A binder for this site on the Micromonospora rhizosphaerae peptidoglycan/xylan/chitin deacetylase (PgdA/CDA1 family) faced a mixed chemical problem: covering prolines, aromatic rings and small aliphatic side chains while accommodating the charged and polar groups among them.

Target sequence: MERIPRFPAPPPPTKLVLPRTPDSAAFQFEIPTTDKVAFLTIDDGTVPHPWALPLLQAANVPVTLFLTTNTIRDHIEYFRALQQAGAVIESHTVSHPQLTTLGYERQKYELCHAADQLGEWYGQRPTLFRPPYGEKNADTLRAAWSCGLLAGFNWRESARNRGVAYQRPDHRVHAGDIILMHFRATFPDDFVAALRAIKAAGLTPAALGDYAHVTPIRTPDAVPRNPL

Starting minibinder, 81 residues: MKKTLKDYPDIEELFDVLKKKPGKYGLLNPKNPYIKSFPKEFREAFIKLAPKVKTAEEFLEAYLKYNKIIEKYYKKQEKKQ

Backbone model:
């Protein structure tokens, strides 16, 4: 069996700005870049997997966690360990509802409160999110923006069942693609399968946040920049 | 059926990583604070075995025991969904 795939440091990101409408967060299924990169993302955090920390440490690649705060509140120290190993904590709502079944104020609660909780627990308030089930509407993107969330993300591949499921018929990871994973019984094999798929495509794992820039609107809800 | 390091080439690499980053959250550290996030059966096995792991072969033995516990627990949680 092959070793855990190794990668060089990802290339410096070519600057891009994600498209969005005013007062709404950006939303992407993949990053529209030609940089030879792909993105590892893990949802929920329902039950911590004991091997996730050593696998992240061994692979030494950027990973984004979209955490649901109700499911992780009893496991804060575990996800702090993943953060210290290089994972970036982002938001996956409070209670994992299908947001599109909720009115604007309930969506705003789910998005804002989760970001606030994660900021409090981990010292860095999320600016990115993933909607539960990948389901969003115009109210979702407006509510996310009002919460200081810049962009939401779906995916083009899923690593599960010890392999990779592809939305594209060529069964290849493409530049800018986002890979979804979960902490399941098969997570160690799923994670290695995702890394092997990225390597086979001649790509490198990169930090999703380095590609999640939006044109800021000069609005009164912006948080003032602190001096040094 | 005897399992060896040849059957698990990733084990030596994982063990080396754990040795180089023993820190507060190291999986070989029996005092790591995140151990409370794992199932009781896993915690009990971890506390018993982690202090005894000195070699990659001993780590493989512990890894195999941990994996049986982990897979049983996660299968049970997935069925509740």
């Amino acid at each position: 069996m092959e070793r855990i795939p190794r990668f060089p440091a990802p290339p410096p990101p070519t600057k891009l700005v994600l498209p969005r409408t005013p007062d709404s967060a950006a939303f992407q299924f993949e990053i529209p870049t030609t940089d030879k990169v792909a993105f590892l993302t893990i949802d929920d955090g329902t039950v911590p997997h004991p091997w996730a920390l050593p696998l992240l440490q061994a692979a030494n690649v950027p990973v984004t966690l979209f955490l649901t705060t109700n499911t992780i509140r009893d496991h804060i120290e575990y996800f702090r360990a993943l953060q210290q190993a290089g994972a970036v904590i982002e938001s996956h709502t409070v209670s994992h509802p299908q947001l599109t079944t909720l009115g604007y104020e309930r969506q705003k609660y789910e998005l804002c409160h989760a970001a606030d909780q994660l900021g409090e627990w981990y010292g860095q308030r999320p600016t990115l999110f993933r909607p539960p089930y990948g389901e969003k509407n115009a109210d979702t993107l407006r509510a996310a923006w009002s919460c200081g969330l810049l962009a939401g993300f779906n995916w083009r591949e899923s690593a599960r069942n010890r392999g990779v499921a592809y939305q594209r018929p060529d069964h290849r990871v493409h530049a800018g693609d986002i890979i979804l994973m979960h902490f399941r019984a098969t997570f160690p094999d799923d994670f290695v399968a995702a890394l092997r798929a990225i390597k086979a495509a001649g790509l490198t794992p990169a930090a999703l946040g380095d590609y999640a820039h939006v044109t800021p609107i000069r609005t009164p809800d912006a948080v003032p920049r602190n001096p040094l | 059926m005897k399992k060896t390091l040849k059957d698990y080439p990733d084990i030596e690499e994982l063990f080396d990583v754990l040795k180089k980053k023993p820190g507060k959250y190291g999986l070989l550290n029996p005092k790591n604070p995140y151990i409370k996030s794992f199932p009781k059966e896993f915690r009990e096995a971890f506390i018993k075995l982690a202090p005894k792991v000195k070699t990659a072969e001993e780590f493989l033995e512990a890894y195999l025991k941990y994996n049986k516990i982990i897979e049983k627990y996660y299968k049970k949680q997935e069925k509740k969904q």

All structures and effects on binding were computed predictions, not measurements. Each variant was built on and compared with the reference, the best design up to that point. Mutations were always in the binder.

## Variant 1: Y8F, Y63F

The Y8F/Y63F variant was predicted to bind more strongly and became the reference. Each mutation removed a hydroxyl and kept the ring. Phe63 in helix 4 still lay against target Trp51, while loop position 8, previously without a steady partner, grazed target Met1. Less polar rings may have suited these hydrophobic neighbours.

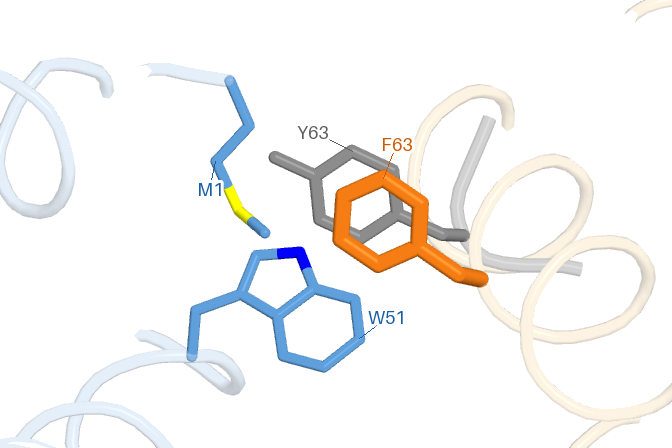
Y63F with target Met1 and Trp51, the old side chain in gray, the new in orange and target residues in blue. Dashes in these pictures mark polar contacts in a single prediction; the text follows the consensus of the predictions, so the two can differ.

## Variant 2: F42L, Y74D

For F42L/Y74D, the computed verdict was an impaired binder. Leu42 still met target Pro50. Tyr74 had covered target Val47, His49, Arg184 and Ala185, whereas aspartate reached only Arg184 and the Ala185 backbone, suggesting a cost for losing the ring.

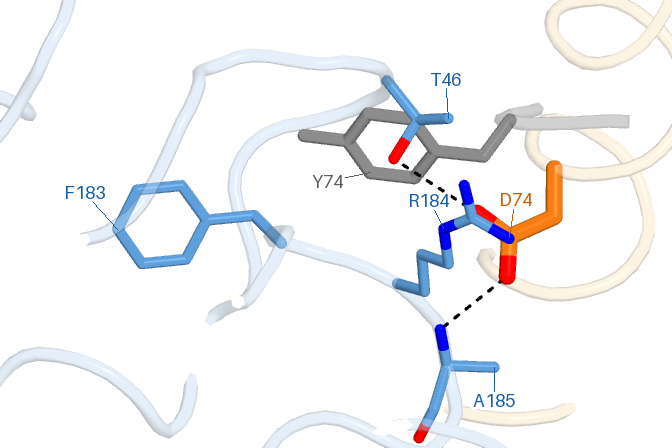
Y74D with target Arg184 and Ala185, the old binder overlaid on the new pose.

## Variant 3: D10R, Y66F

When we introduced D10R and Y66F, we saw tighter predicted binding, giving a new reference. Asp10 had paired with target Arg3. The longer, positive Arg10 instead formed a salt bridge with target Asp189, hydrogen-bonded to the target's Glu2 backbone and lay against its Met1, Ile4 and Val192. Phe66 kept target Trp51 and added Pro50. Either mutation could have supplied the gain.

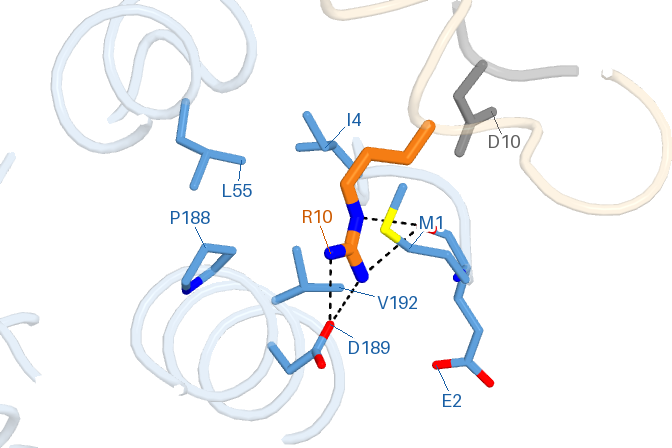
D10R with target Met1, Glu2, Ile4, Asp189 and Val192.

## Variant 4: P9K, Y74Q

With P9K and Y74Q introduced, the modelled verdict was severe impairment. Pro9 had rested on target Arg3, and Tyr74 had spanned two target loops. The variant could not be placed reliably, so its contacts were unknown.

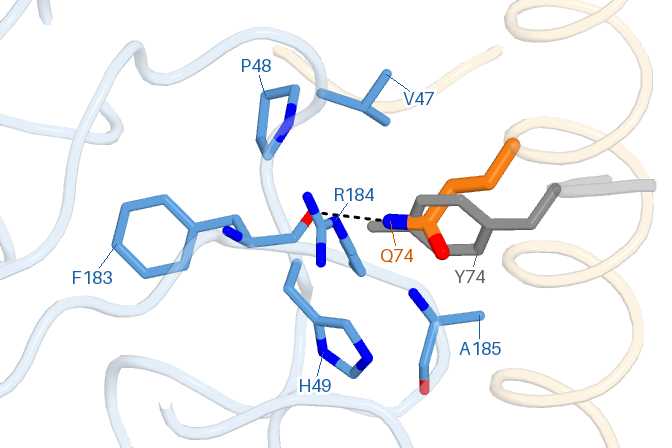
Y74Q with target Val47, His49, Arg184 and Ala185.

## Variant 5: R10D, V17I, Y74M

The R10D/V17I/Y74M variant was expected to bind far less strongly. Asp10 gave up the bridge to target Asp189, and Ile17 kept target Ala58 but lost Pro54 and Gln57. Met74 preserved tyrosine's packing partners but, lacking a hydroxyl, lost the hydrogen bond to the target's Val47 backbone. These losses could not be separated.

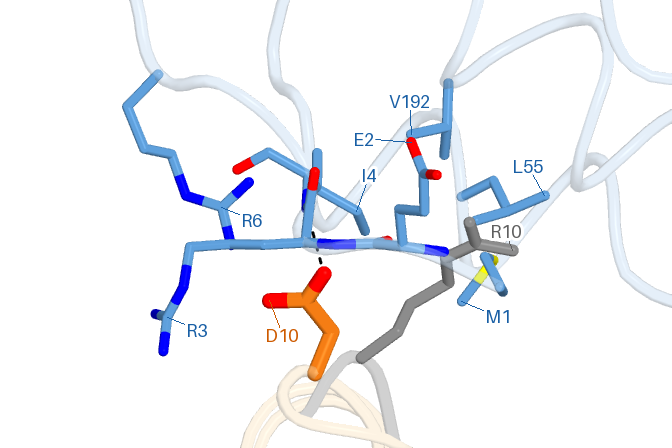
R10D with target Glu2, Arg3, Ile4 and Arg6.

## Variant 6: L14N, P33E, Y34F

For L14N/P33E/Y34F, the prediction was a badly impaired binder, with no dependable pose. Leu14 had covered target Pro54 and Leu55, Pro33 had touched target Glu77, and Tyr34 had hydrogen-bonded to the target backbone. Lost hydrophobic surface and repulsion between glutamates were plausible causes, but no mutation was tested alone.

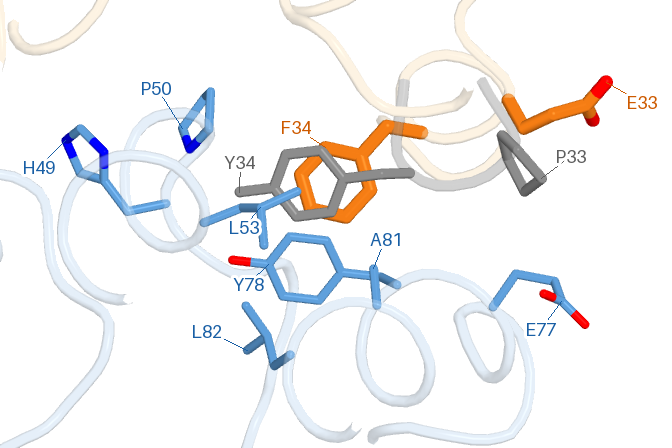
Y34F and P33E with target Leu53, Glu77 and Tyr78.

## Variant 7: R10D, F38I

On introducing R10D and F38I, we saw looser modelled binding. Asp10 again exchanged the target Asp189 bridge for contact with target Arg3. Phe38 had joined target Pro50 and Tyr78, but isoleucine reached only Tyr78, perhaps because a branched chain could not replace a broad ring.

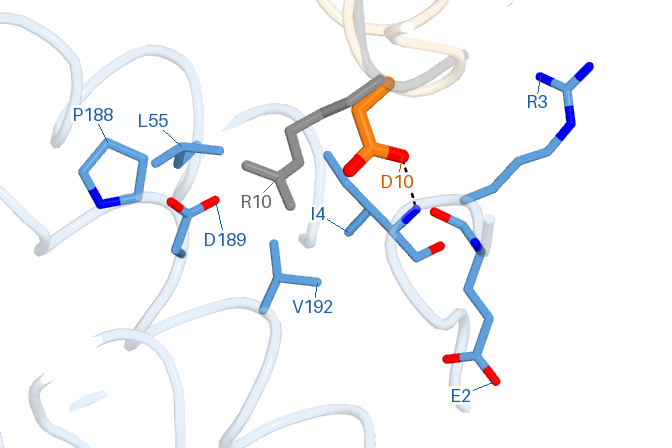
R10D with target Arg3, Ile4 and Asp189.

## Variant 8: P9Y, E13D

Once P9Y and E13D were introduced, the predicted verdict was major impairment. Position 9 moved from target Arg3 to Ile4, Leu55 and Val192. The shorter Asp13 paired with target Arg3, but binder positions 13 and 10 both lost hydrogen bonds to the target backbone. The new contacts apparently did not compensate.

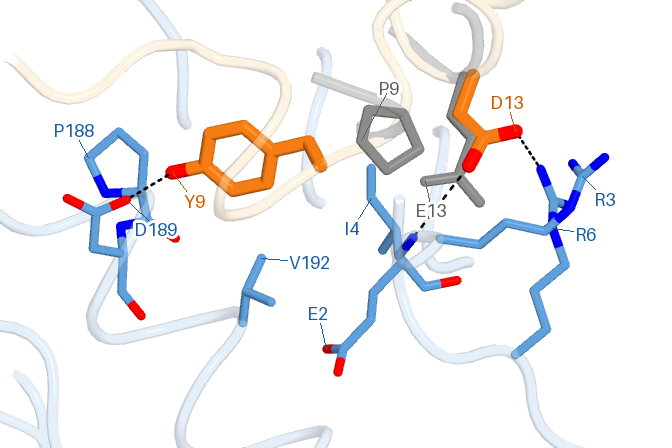
P9Y and E13D with target Arg3, Ile4 and Val192, the old binder overlaid on the new pose.

## Variant 9: L18A, Y34M

The L18A/Y34M variant was computed to bind more strongly and became the reference. Position 18 had no steady partner before or after. Met34 gave up tyrosine's hydrogen bonds to the target backbone but kept target Leu53, Tyr78 and Ala81, so a flexible nonpolar chain seemed sufficient. Binder Lys24 gained a salt bridge to target Glu77, and binder Ser37 traded backbone-mediated bonds for a side-chain hydrogen bond to target His75.

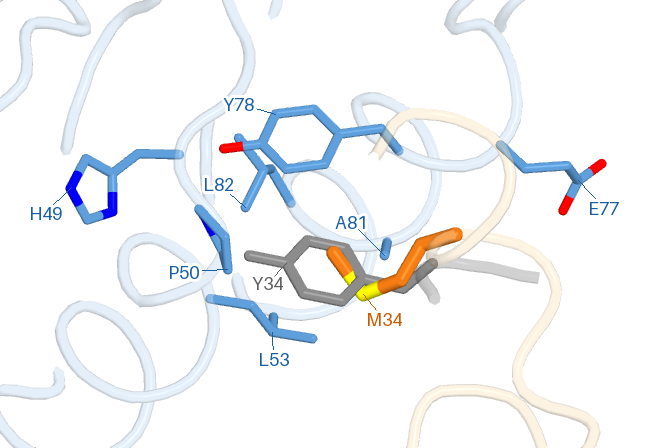
Y34M with target Leu53, Tyr78 and Ala81.

## Variant 10: L27M, P33L

For L27M/P33L, the computed verdict was a roughly equivalent binder, and the reference stood. Met27 kept target Pro54 and added Trp51, while Leu33 only brushed target Glu77, which also lost its bridge to binder Lys24. Gains and losses may have cancelled.

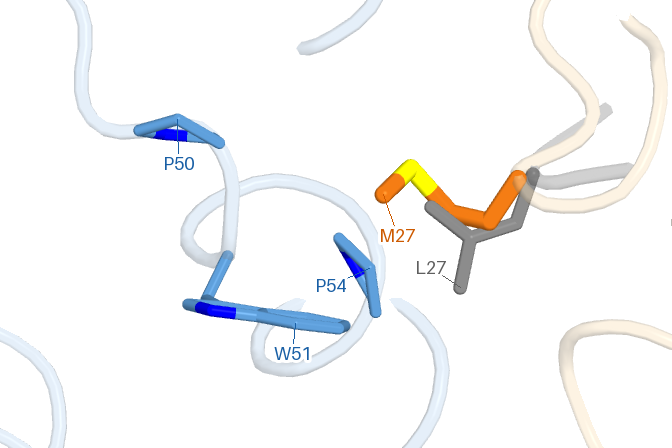
L27M with target Pro50, Trp51 and Pro54.

## Variant 11: V17I, S37A

When we introduced V17I and S37A, predicted binding became much looser. Both positions kept their packing partners, but Ala37 lacked the hydroxyl that had bonded to target His75. That bond was the clearest suspect, although S37A was not isolated.

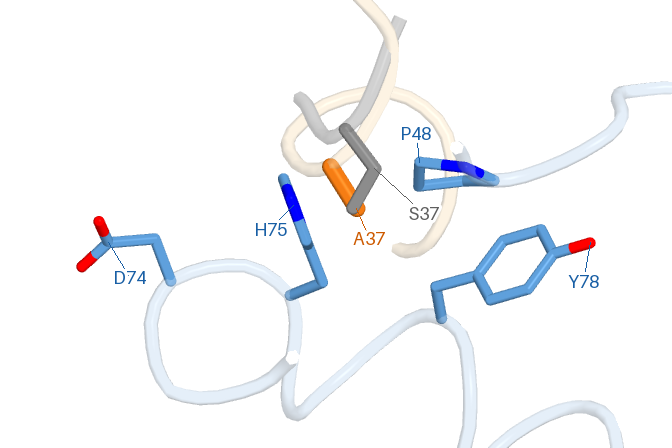
S37A with target Pro48, His75 and Tyr78.

## Variant 12: L14A, Y74A

With L14A and Y74A introduced, the modelled verdict was impairment. Ala14 lost target Leu55 and scarcely reached Pro54. Ala74 lost target His49, Arg184 and the bond to the Val47 backbone. Methyl groups presumably covered too little surface.

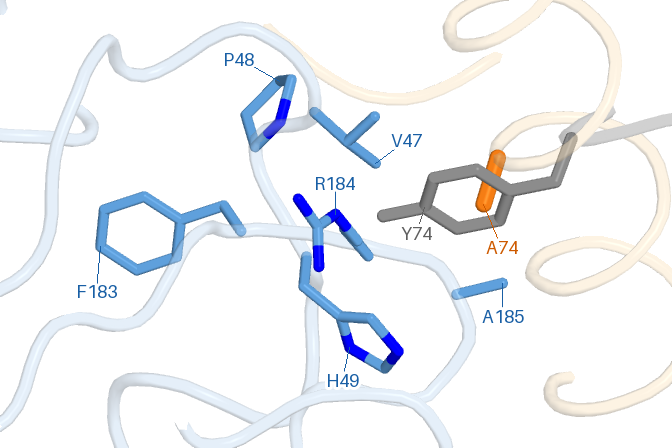
Y74A with target Val47, His49, Arg184 and Ala185.

## Variant 13: F38I, I70Y

The F38I/I70Y variant was predicted to bind far less strongly. Ile38 lost phenylalanine's hold on target Pro48, His49, Pro50 and Tyr78. The bulkier Tyr70 left target Trp51 for Val47, His49 and Ala185, possibly crowding binder Tyr74, which lost its hydrogen bond there.

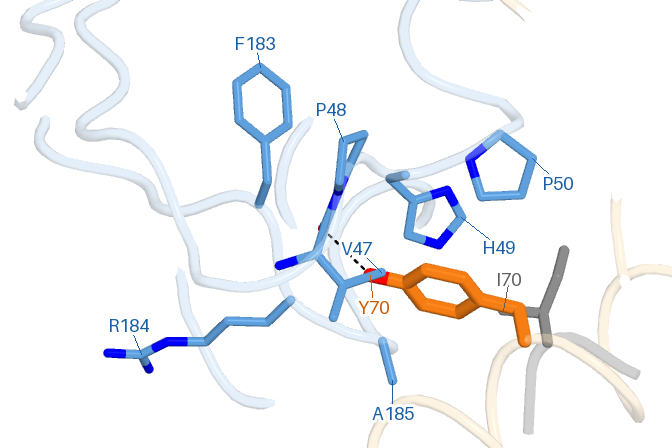
I70Y with target Val47, His49, Pro50 and Ala185.

## Variant 14: F38L, F66E

For F38L/F66E, the prediction was a greatly impaired binder. Leu38 kept target Pro50 and Tyr78 but lost Pro48 and His49. Glu66 still touched target Trp51, but placing a carboxylate against that ring probably carried a desolvation cost.

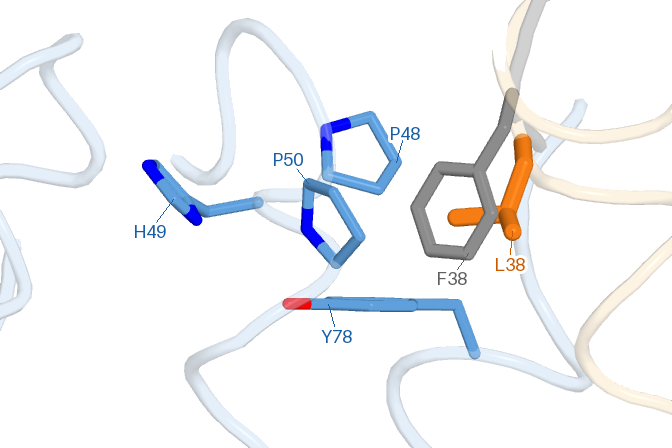
F38L with target Pro48, His49, Pro50 and Tyr78.

## Variant 15: R10D, V17I, A18L

On introducing R10D, V17I and A18L, we saw far looser computed binding. Asp10 lost the target Asp189 bridge without forming another, and binder Phe8, Pro9 and Glu13 shed contacts with the target's N-terminal segment. Ile17 kept valine's partners, and Leu18 merely grazed target Pro54.

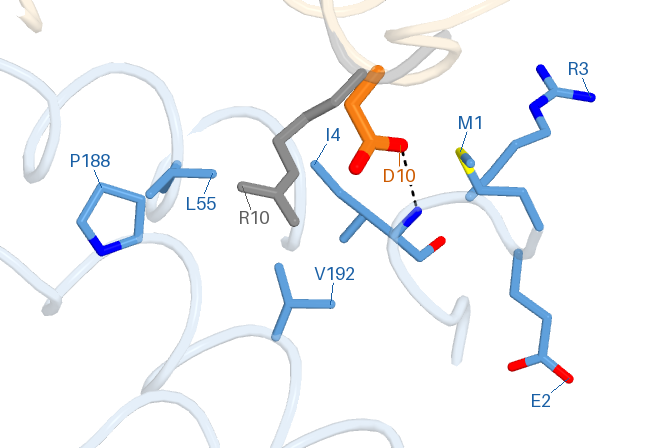
R10D with target Met1, Glu2, Arg3 and Ile4.

## Variant 16: F8Y, R10D, V17I

Once F8Y, R10D and V17I were introduced, the predicted verdict was improvement, and this became the reference. Tyr8 stayed on target Met1, and Ile17 kept target Gln57. This time Asp10 formed salt bridges with target Arg3 and Arg6, while binder Asp7 bonded backbone to backbone with target Met1.

Variant 15 had shared R10D and V17I, so the difference lay in Tyr8, Ala18 or both. Aspartate's value seemed to depend on whether its surroundings let it pair with the arginines.

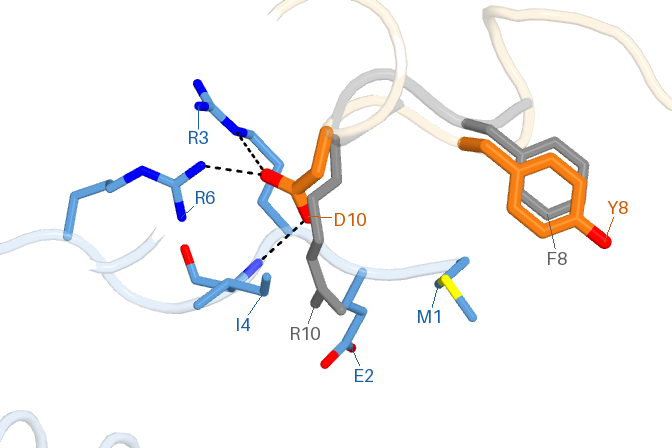
R10D and F8Y with target Met1, Arg3 and Arg6, the old binder overlaid on the new pose.

## Variant 17: L27N, F38H

The L27N/F38H variant was expected to bind much less strongly, and no trustworthy pose emerged. Leu27 had covered target Leu53 and Pro54, and Phe38 target Pro50 and Tyr78. More polar side chains plausibly suited these surfaces poorly.

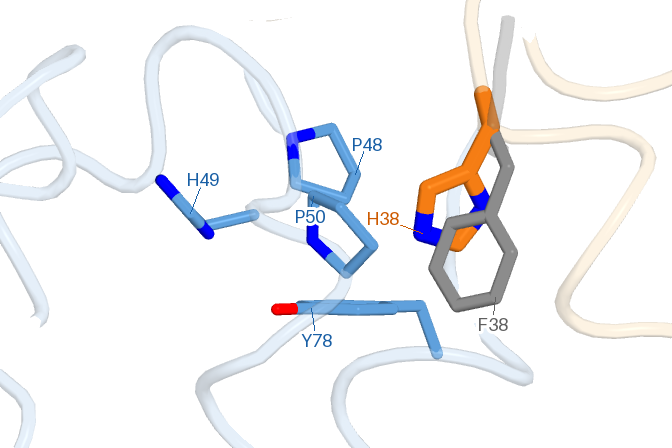
F38H with target Pro48, His49, Pro50 and Tyr78.

## The final design

Variant 16 was the best overall, predicted to bind far better than the start. Positions 8 and 10 had reverted, leaving V17I, L18A, Y34M, Y63F and Y66F.

Final sequence: MKKTLKDYPDIEELFDIAKKKPGKYGLLNPKNPMIKSFPKEFREAFIKLAPKVKTAEEFLEAFLKFNKIIEKYYKKQEKKQ

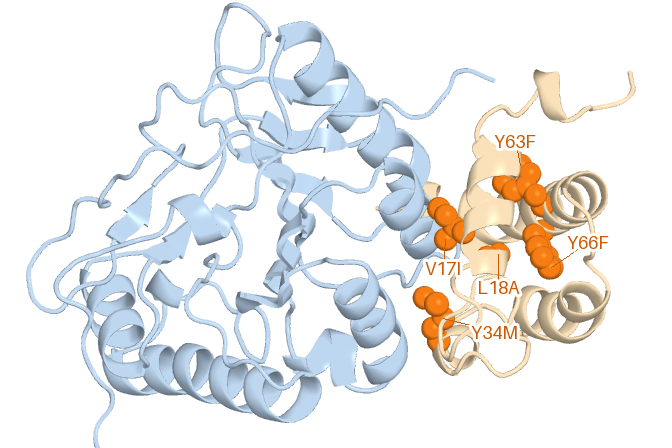
The final complex, with the target pale blue, the binder pale orange and side chains differing from the start as orange spheres.

Because mutations came in groups, preferences at single positions remained inferences. The predictions favored a nonpolar centre on the binder: Phe63, Phe66 and Ile70 around target Trp51, Leu14 and leucine or methionine at 27 on target Pro54, Met34 against target Leu53, and rings at 38 and 74 beside target Pro50. Around it they favored matched polar groups: binder Ser37 with target His75, binder Lys24 with target Glu77 and, given Tyr8 and Ala18 in the binder, acids at 10 and 13 facing target Arg3 and Arg6.

They disfavored variants that replaced the binder's Pro9, Phe38 or Tyr74, removed its Ser37 hydroxyl, shrank its Leu14, enlarged its Ile70, or put strongly polar side chains at 14, 27 or 66.